# Minibinder substitutions against a Streptomyces DUF4240 protein

The target is a DUF4240 domain-containing protein from Streptomyces.

Target sequence: MDVDRFWQLIETARASAATVGKPLDEVMVSLLAERPSQEILAYAARFDAVHDGLYRWDVWAAAYLMGGGCSDDSFIDFRAGVIALGREWYERTAADPDSLAGHPAVVAYRDEACSTRT

Starting binder sequence: MEELLREGDRELDRIYPRLFSAFGITREEVRARYREILEVAEERGILERPEVAPYLLAGLYVVIKRKGLELPFPFSGRRREEARELVRAVLRR

This is the structural model for those sequences.
């Protein structure tokens, strides 16, 4: 799947989730449910590539210090959460992970994704 | 080992989170502990060609412990015991 189409789907789902007050993952499942299996697999492959693009020392170290901890397992969820924040925040994080530390919305998200809830 | 050292140096020189300054952590401290982690792993025959990020993070954790900071151990699952042994060995040096 083309990267621009991937982000178009993410941004569409984010807008819909905000409008109906539902979790992004539920909206994304609904958006993909009527698509051909080939398209669903192409989305999953692009998601994995975008997610792997944040598997970096500097991103993990930032998540760890900001969140007061971030295990290798929690880092999986942290990276998925950055994608859920949209293309702009994903690109900011990839370019400069420290930028996450100064943003109120990221602090709230950090508490949900990177904190050890167990 | 030499390729992992070179790759780790590149990561630290190119990408160094500014958050480290807030914790009083230097690039040189992390680099030194990362090297020690790799040395112990090689001596124990458990150094494979893994991703650089876990070894760098283990090095960071050793720096954190040496400074007396209270942050949790950053490994779980199958990596937890191996990483714990490496970190413990470096902390005792």
């Amino acid at each position: 799947m083309d990267v621009d189409r991937f982000w178009q789907l993410i941004e569409t789902a984010r807008a819909s989730a905000a409008t109906v007050g539902k979790p992004l993952d539920e909206v994304m499942v609904s958006l993909l449910a009527e698509r051909p299996s080939q398209e669903i697999l192409a989305y999953a492959a692009r998601f994995d590539a975008v997610h792997d693009g944040l598997y970096r020392w500097d991103v993990w170290a930032a998540a760890y210090l900001m969140g007061g901890g971030c295990s290798d397992d929690s880092f999986i969820d942290f990276r998925a959460g950055v994608i859920a924040l949209g293309r702009e925040w994903y690109e900011r994080t990839a370019a400069d992970p420290d930028s996450l530390a100064g943003h109120p919305a990221v602090v709230a998200y950090r508490d949900e994704a990177c904190s050890t809830r167990t | 080992m030499e390729e992992l050292l070179r790759e780790g140096d590149r990561e630290l020189d190119r990408i160094y989170p500014r958050l480290f300054s807030a914790f009083g952590i230097t690039r040189e401290e992390v680099r030194a502990r990362y090297r020690e982690i790799l040395e112990v792993a090689e001596e124990r025959g458990i150094l494979e060609r893994p991703e650089v990020a876990p070894y760098l993070l283990a090095g960071l954790y050793v720096v954190i412990k040496r400074k007396g900071l209270e942050l949790p151990f950053p490994f779980s699952g199958r990596r937890r015991e191996e990483a714990r042994e490496l970190v413990r060995a470096v902390l005792r040096r």

All structures and effects described here come from computer prediction, and none has been measured in a laboratory.

## Around target W57 and W60

The first mutant of the binder, L57F/I64V/P74Q, is expected to be a much weaker binder than the starting design. Originally, binder L57 rests against target W60, I64 and P74 lie against target Y64, and the backbone of P74 forms a hydrogen bond with that of target D72. The mutant has no reliable modelled binding position, and the loss cannot be assigned to one substitution. The starting design remains the template, meaning the best design so far, on which the next mutant is built.

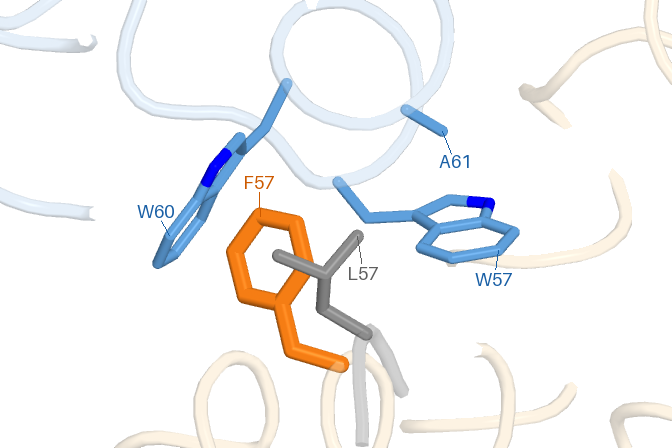
L57F, overlaid on the earlier design's pose, near target W57, W60 and A61, with the old side chain gray, the new one orange and target residues blue. The close-ups each come from a single predicted structure, whose polar contacts are dashed; only those that persist from model to model count as bonds in the text.

I15S is predicted to strengthen binding and becomes the template. Both isoleucine and serine at this loop position only graze target W57, so direct contacts do not explain the gain. The new contacts are in binder helix 4, where A53 meets target Y55 and P54 meets target W60. A small polar residue may let the binder settle slightly differently.

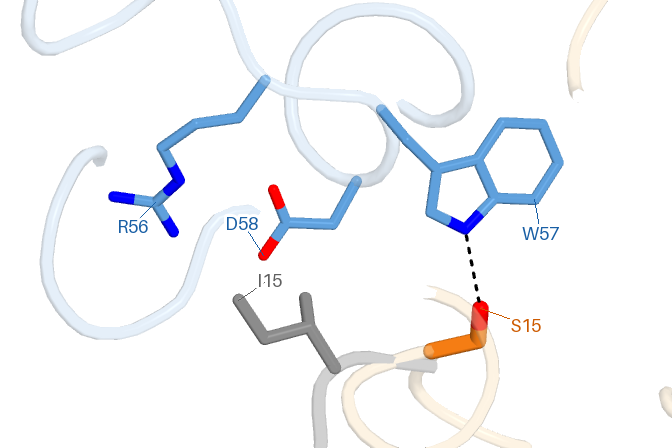
I15S with target R56, W57 and D58.

With L57Y, computed binding goes down sharply. The template's leucine fits against target W60 and A61, whereas the tyrosine mutant cannot be placed with confidence. Because this is a single substitution, the loss belongs to position 57. A rigid ring with a polar hydroxyl is probably too large for the space, which may also apply to the earlier phenylalanine. Leucine stays.

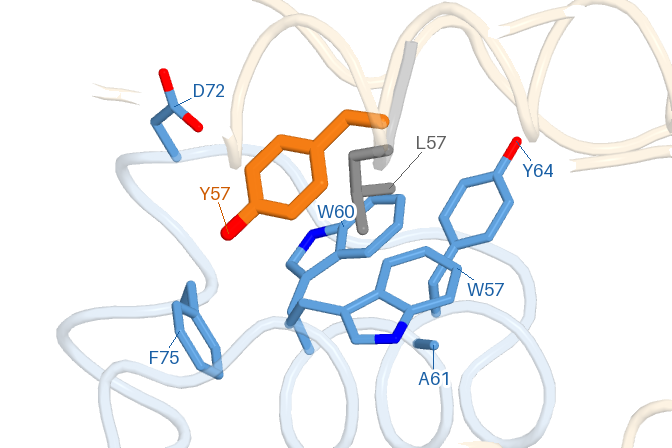
L57Y with target W57, W60, A61, Y64, D72 and F75.

L57V leaves predicted affinity about the same and is not adopted. The shorter valine no longer reaches target A61 but still lies against target W60. The site therefore seems to accept a smaller aliphatic side chain far more readily than an aromatic one.

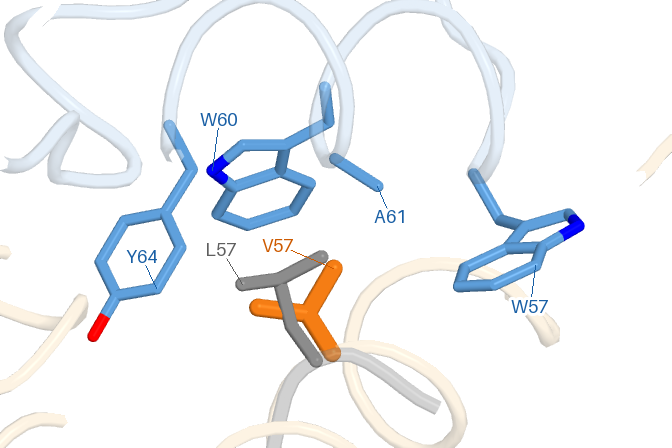
L57V with target W57, W60, A61 and Y64.

S15G/L60E/I64V is expected to reduce affinity greatly. In the template, binder L60 sits against target W57 and Y64, I64 also meets Y64, and S15 is at the fringe of the interface. No dependable complex emerges for the mutant, which is discarded. Burying a charged glutamate between aromatic rings is a plausible cause, although the more flexible glycine and the shorter valine could contribute.

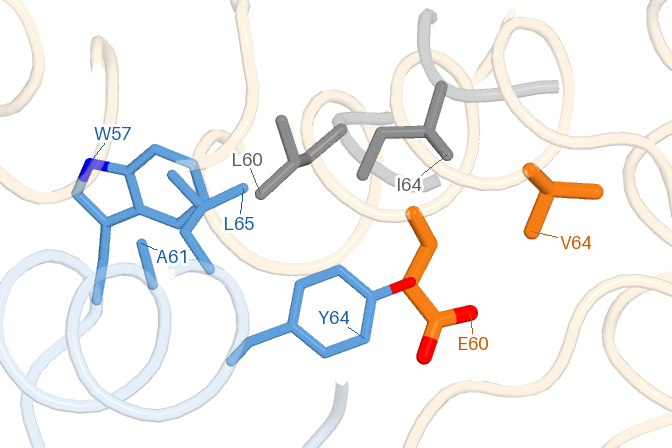
L60E and I64V, overlaid on the earlier design's pose, with target W57, A61, Y64 and L65.

## Helix 2 and the loop after helix 4

R18Y/R80L makes little difference to computed binding, so the template is unchanged. Binder R18 lies against target D98 and forms a salt bridge with it; tyrosine keeps the packing but gives up the charge pairing. Position 80 has no persistent contact with the target in either form. The salt bridge appears dispensable here, perhaps because water competes for exposed charges.

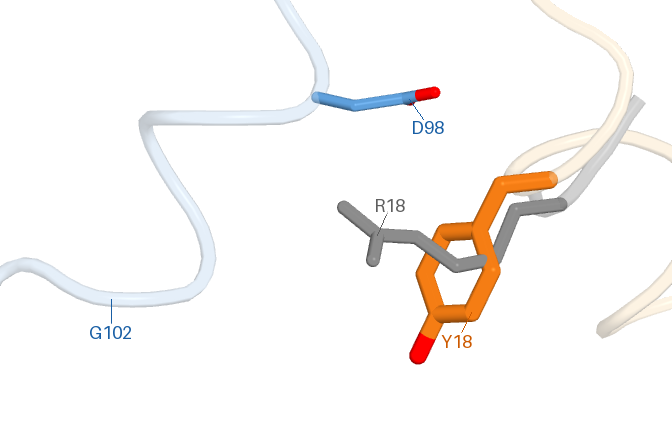
R18Y with target D98 and G102.

S15A/F73N/F75Y is predicted to weaken binding severely and is set aside. Of the replaced binder residues, only F75 has substantial contacts, with target W60 and D72. The mutant's position on the target is too uncertain to interpret. An added hydroxyl might fit poorly beside target W60, or F73 might support the binder's own loop, but these possibilities are not separated from each other or from S15A.

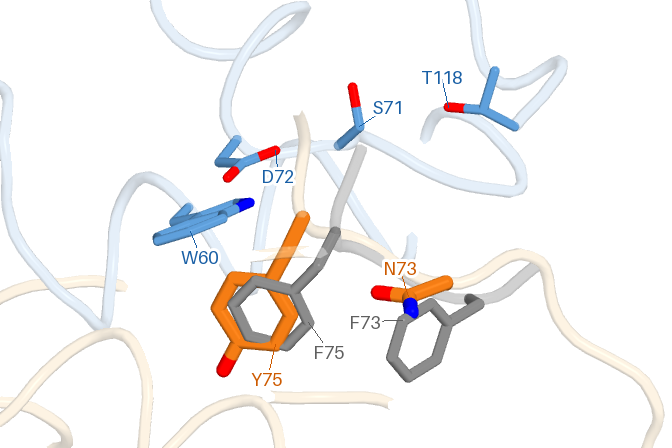
F75Y and F73N, overlaid on the earlier design's pose, with target W60, S71, D72 and T118.

P72S is expected to bind about as well as the template, and proline is retained. Binder P72 lies over target G68 and G69 and makes a backbone hydrogen bond to target Y64. Serine keeps that bond and exchanges the packing for a backbone hydrogen bond with target G68, which is plausible because serine has the amide hydrogen that proline lacks. Binder L71 also gains contact with target L65. The gains and losses seem to balance.

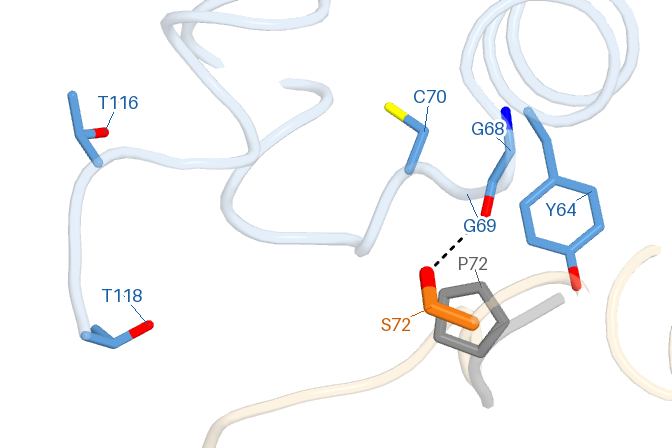
P72S with target Y64, G68, G69, C70, T116 and T118.

Computed binding goes up with L19T/P50I/L57V, and all three substitutions are carried forward. Binder L19 lies against target A62 and M66. Threonine instead meets target L65 and hydrogen-bonds to target D98 through both backbone and side chain. With a methyl group and a hydroxyl, it suits a border between nonpolar and acidic surface. Position 50 stays out of regular contact, and V57 keeps target W60 while losing A61. Elsewhere, binder A53 leaves target Y55, and S76 loses a hydrogen bond to target D72. L19T is the likeliest contributor, since L57V was neutral alone, but it is not isolated.

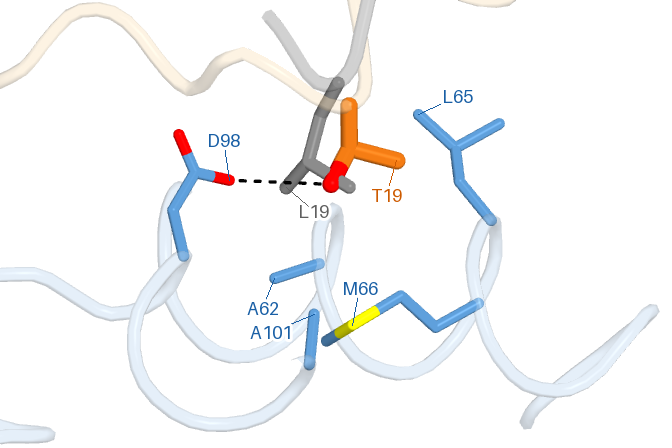
L19T with target A62, L65, M66, D98 and A101.

## The loops and their neighboring helices

R14L/P17W/P74L is expected to be a far weaker binder and is dropped. In the template, binder R14 is close to the like-charged target R56, P17 just brushes target D98, and P74 contacts target Y64 and the backbone of D72. The mutant gives no trustworthy arrangement, so any relief of charge repulsion is outweighed or absent. Replacing two prolines could loosen the backbone, and tryptophan adds considerable bulk.

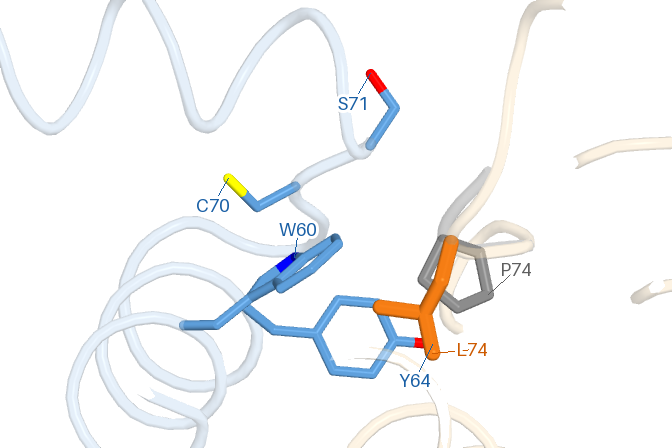
P74L with target W60, Y64, C70 and S71.

For S15F/R18I/P72M, computed binding again falls steeply, and the template stands. Binder S15 now hydrogen-bonds to target D58, R18 packs against target D98 and bonds to it through the backbone, and P72 covers target G68 and G69. The mutant cannot be docked convincingly. Positions 18 and 72 have each tolerated another residue, which casts some suspicion on the large phenylalanine at 15, though isoleucine and methionine are untested alone.

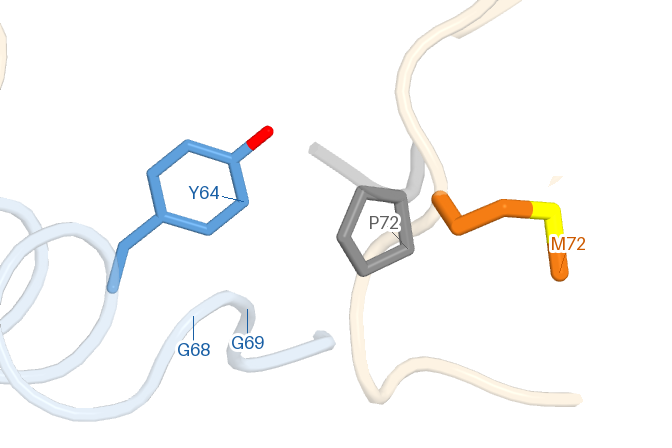
P72M, overlaid on the earlier design's pose, with target Y64, G68 and G69.

E11M/Y16A is expected to enhance affinity and becomes the new template. Methionine lies against target W57 as glutamate did, but offers the ring an uncharged, nonpolar partner. Binder Y16 only skims target D98, while alanine comes lightly up to target A62, P97 and D98. Around them, binder R14 gains a backbone hydrogen bond to target W57, I25 reaches target L65, and I64 shifts from target Y64 to L65. The bond from binder S15 to target D58 is lost, as is contact between binder P54 and target Y55. The interface seems to resettle, and either substitution could be responsible.

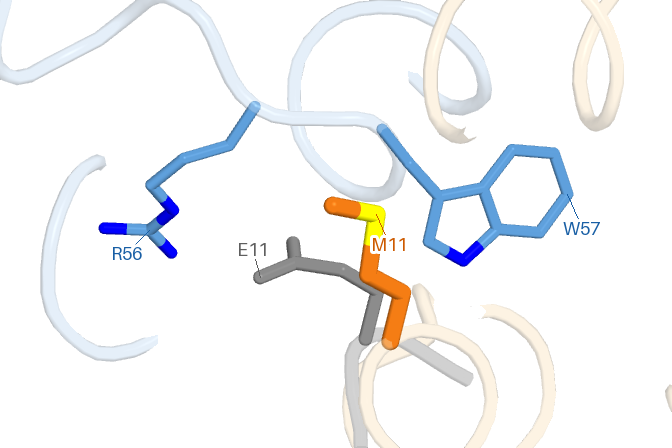
E11M with target R56 and W57.

F23G/I64V/P72S is predicted to weaken binding greatly and is not kept. Binder F23 and I64 both cover target L65 in the template, and P72 sits on target G68 and G69. No credible complex is found for the mutant. P72S was neutral earlier, so the likelier cause is the removal of nonpolar bulk around target L65, possibly worsened by a glycine destabilizing helix 2.

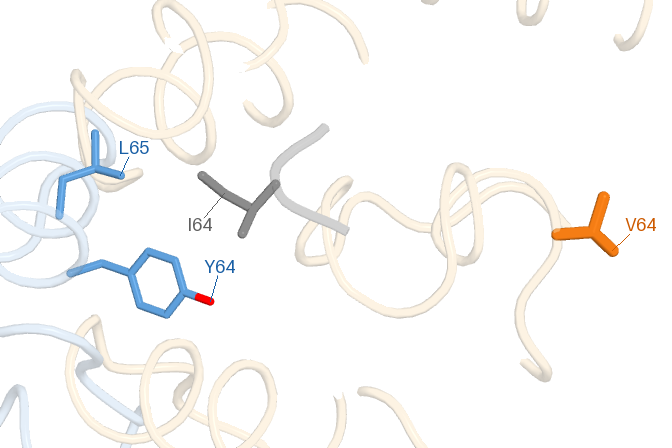
I64V, overlaid on the earlier design's pose, with target Y64 and L65.

## Around target L65, D72 and D98

P17D/F20M/L71F is expected to be a stronger binder, and it replaces the template. Where binder P17 hardly reached target D98, D17 makes a backbone hydrogen bond to it, probably using the newly available amide hydrogen. M20 keeps the phenylalanine's contacts with target W57 and L65 but loses A61. F71 retains the leucine's contacts with target Y64 and G68 and extends to L65, as befits a broader nonpolar side chain. In addition, binder S15 packs against and hydrogen-bonds to target W57, and T19 reaches target M66, while I25 leaves target L65. The credit belongs to the combination.

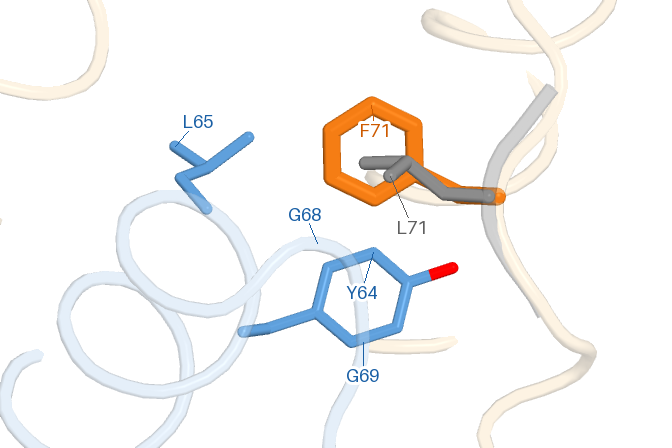
L71F with target Y64, L65, G68 and G69.

M11Y/P74R/S76Y is expected to reduce affinity drastically and is rejected. Binder M11 is by now only marginally in touch with target W57, but P74 bonds to the backbone of target D72, and S76 hydrogen-bonds to target S71, D72 and D73. The mutant has no well-defined placement. Tyrosine probably cannot reproduce the serine's short-range bonds, and arginine may disturb the loop's shape despite the nearby acidic residues.

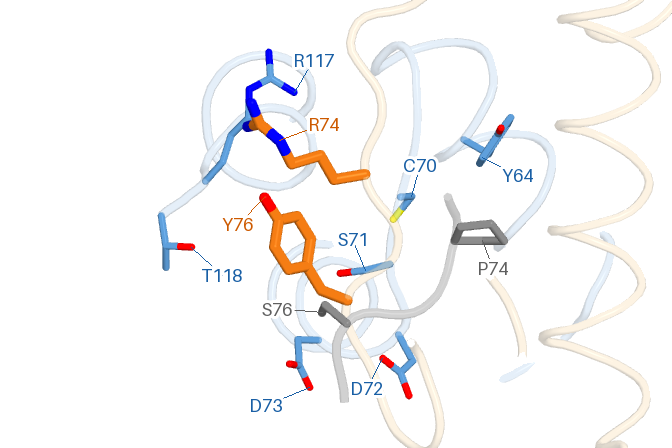
S76Y and P74R with target Y64, C70, S71, D72, D73, R117 and T118.

With A16F, computed binding goes down, and alanine is kept. Binder A16 nestles against target A62, whereas phenylalanine reaches target D58, A61, A62, L65 and D98. Yet binder R14 loses its hydrogen bond to the backbone of target A94, S15 its packing on target W57, and M20 its contact with target L65. The ring appears to gain its own contacts by displacing its neighbors, in keeping with the earlier gain when Y16 was removed.

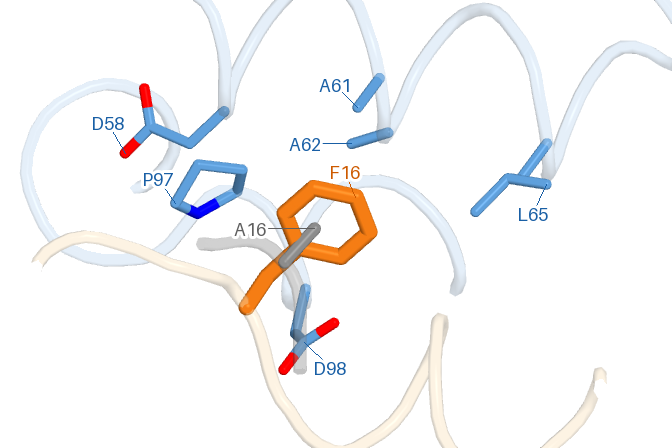
A16F with target D58, A61, A62, L65, P97 and D98.

## What the target wants from a binder

The best design overall carries E11M/I15S/Y16A/P17D/L19T/F20M/P50I/L57V/L71F. It has a confidently modelled interface and is predicted to bind far more strongly than the starting design.

Final binder sequence: MEELLREGDRMLDRSADRTMSAFGITREEVRARYREILEVAEERGILERIEVAPYLVAGLYVVIKRKGLEFPFPFSGRRREEARELVRAVLRR

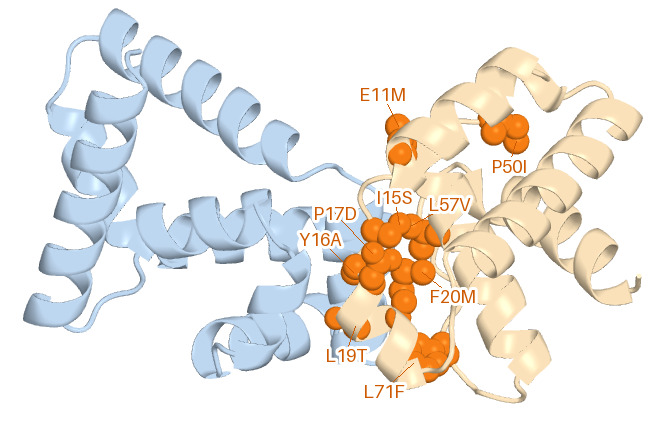
The whole final complex, with the target pale blue, the binder pale orange and side chains that differ from the start as orange spheres.

The predictions favor a nonpolar center built around target W57, W60, Y64 and L65. Binder L12, M20, V30, A53, L56, V57 and L60 surround target W57, while M20, F23, L60, I64 and F71 cover target L65. Position 57 accepts leucine or valine but not tyrosine. Charge at 60 and smaller residues at 23 or 64 look risky, although they appear only in combinations.

At the edges, the predictions favor compact residues and hydrogen bonds. Serine suits binder position 15, and alanine suits 16 better than phenylalanine. Binder positions 17 to 19 engage target D98 through their backbone, aided by the hydroxyl of T19, while a salt bridge from position 18 seems optional. In the loop after helix 4, position 72 accepts proline or serine, and P74, F75 and S76 hold target D72. These three are best preserved, since every mutant altering them is predicted to bind far more weakly, albeit always alongside other substitutions. Extra bulk is best avoided wherever it would displace neighboring contacts.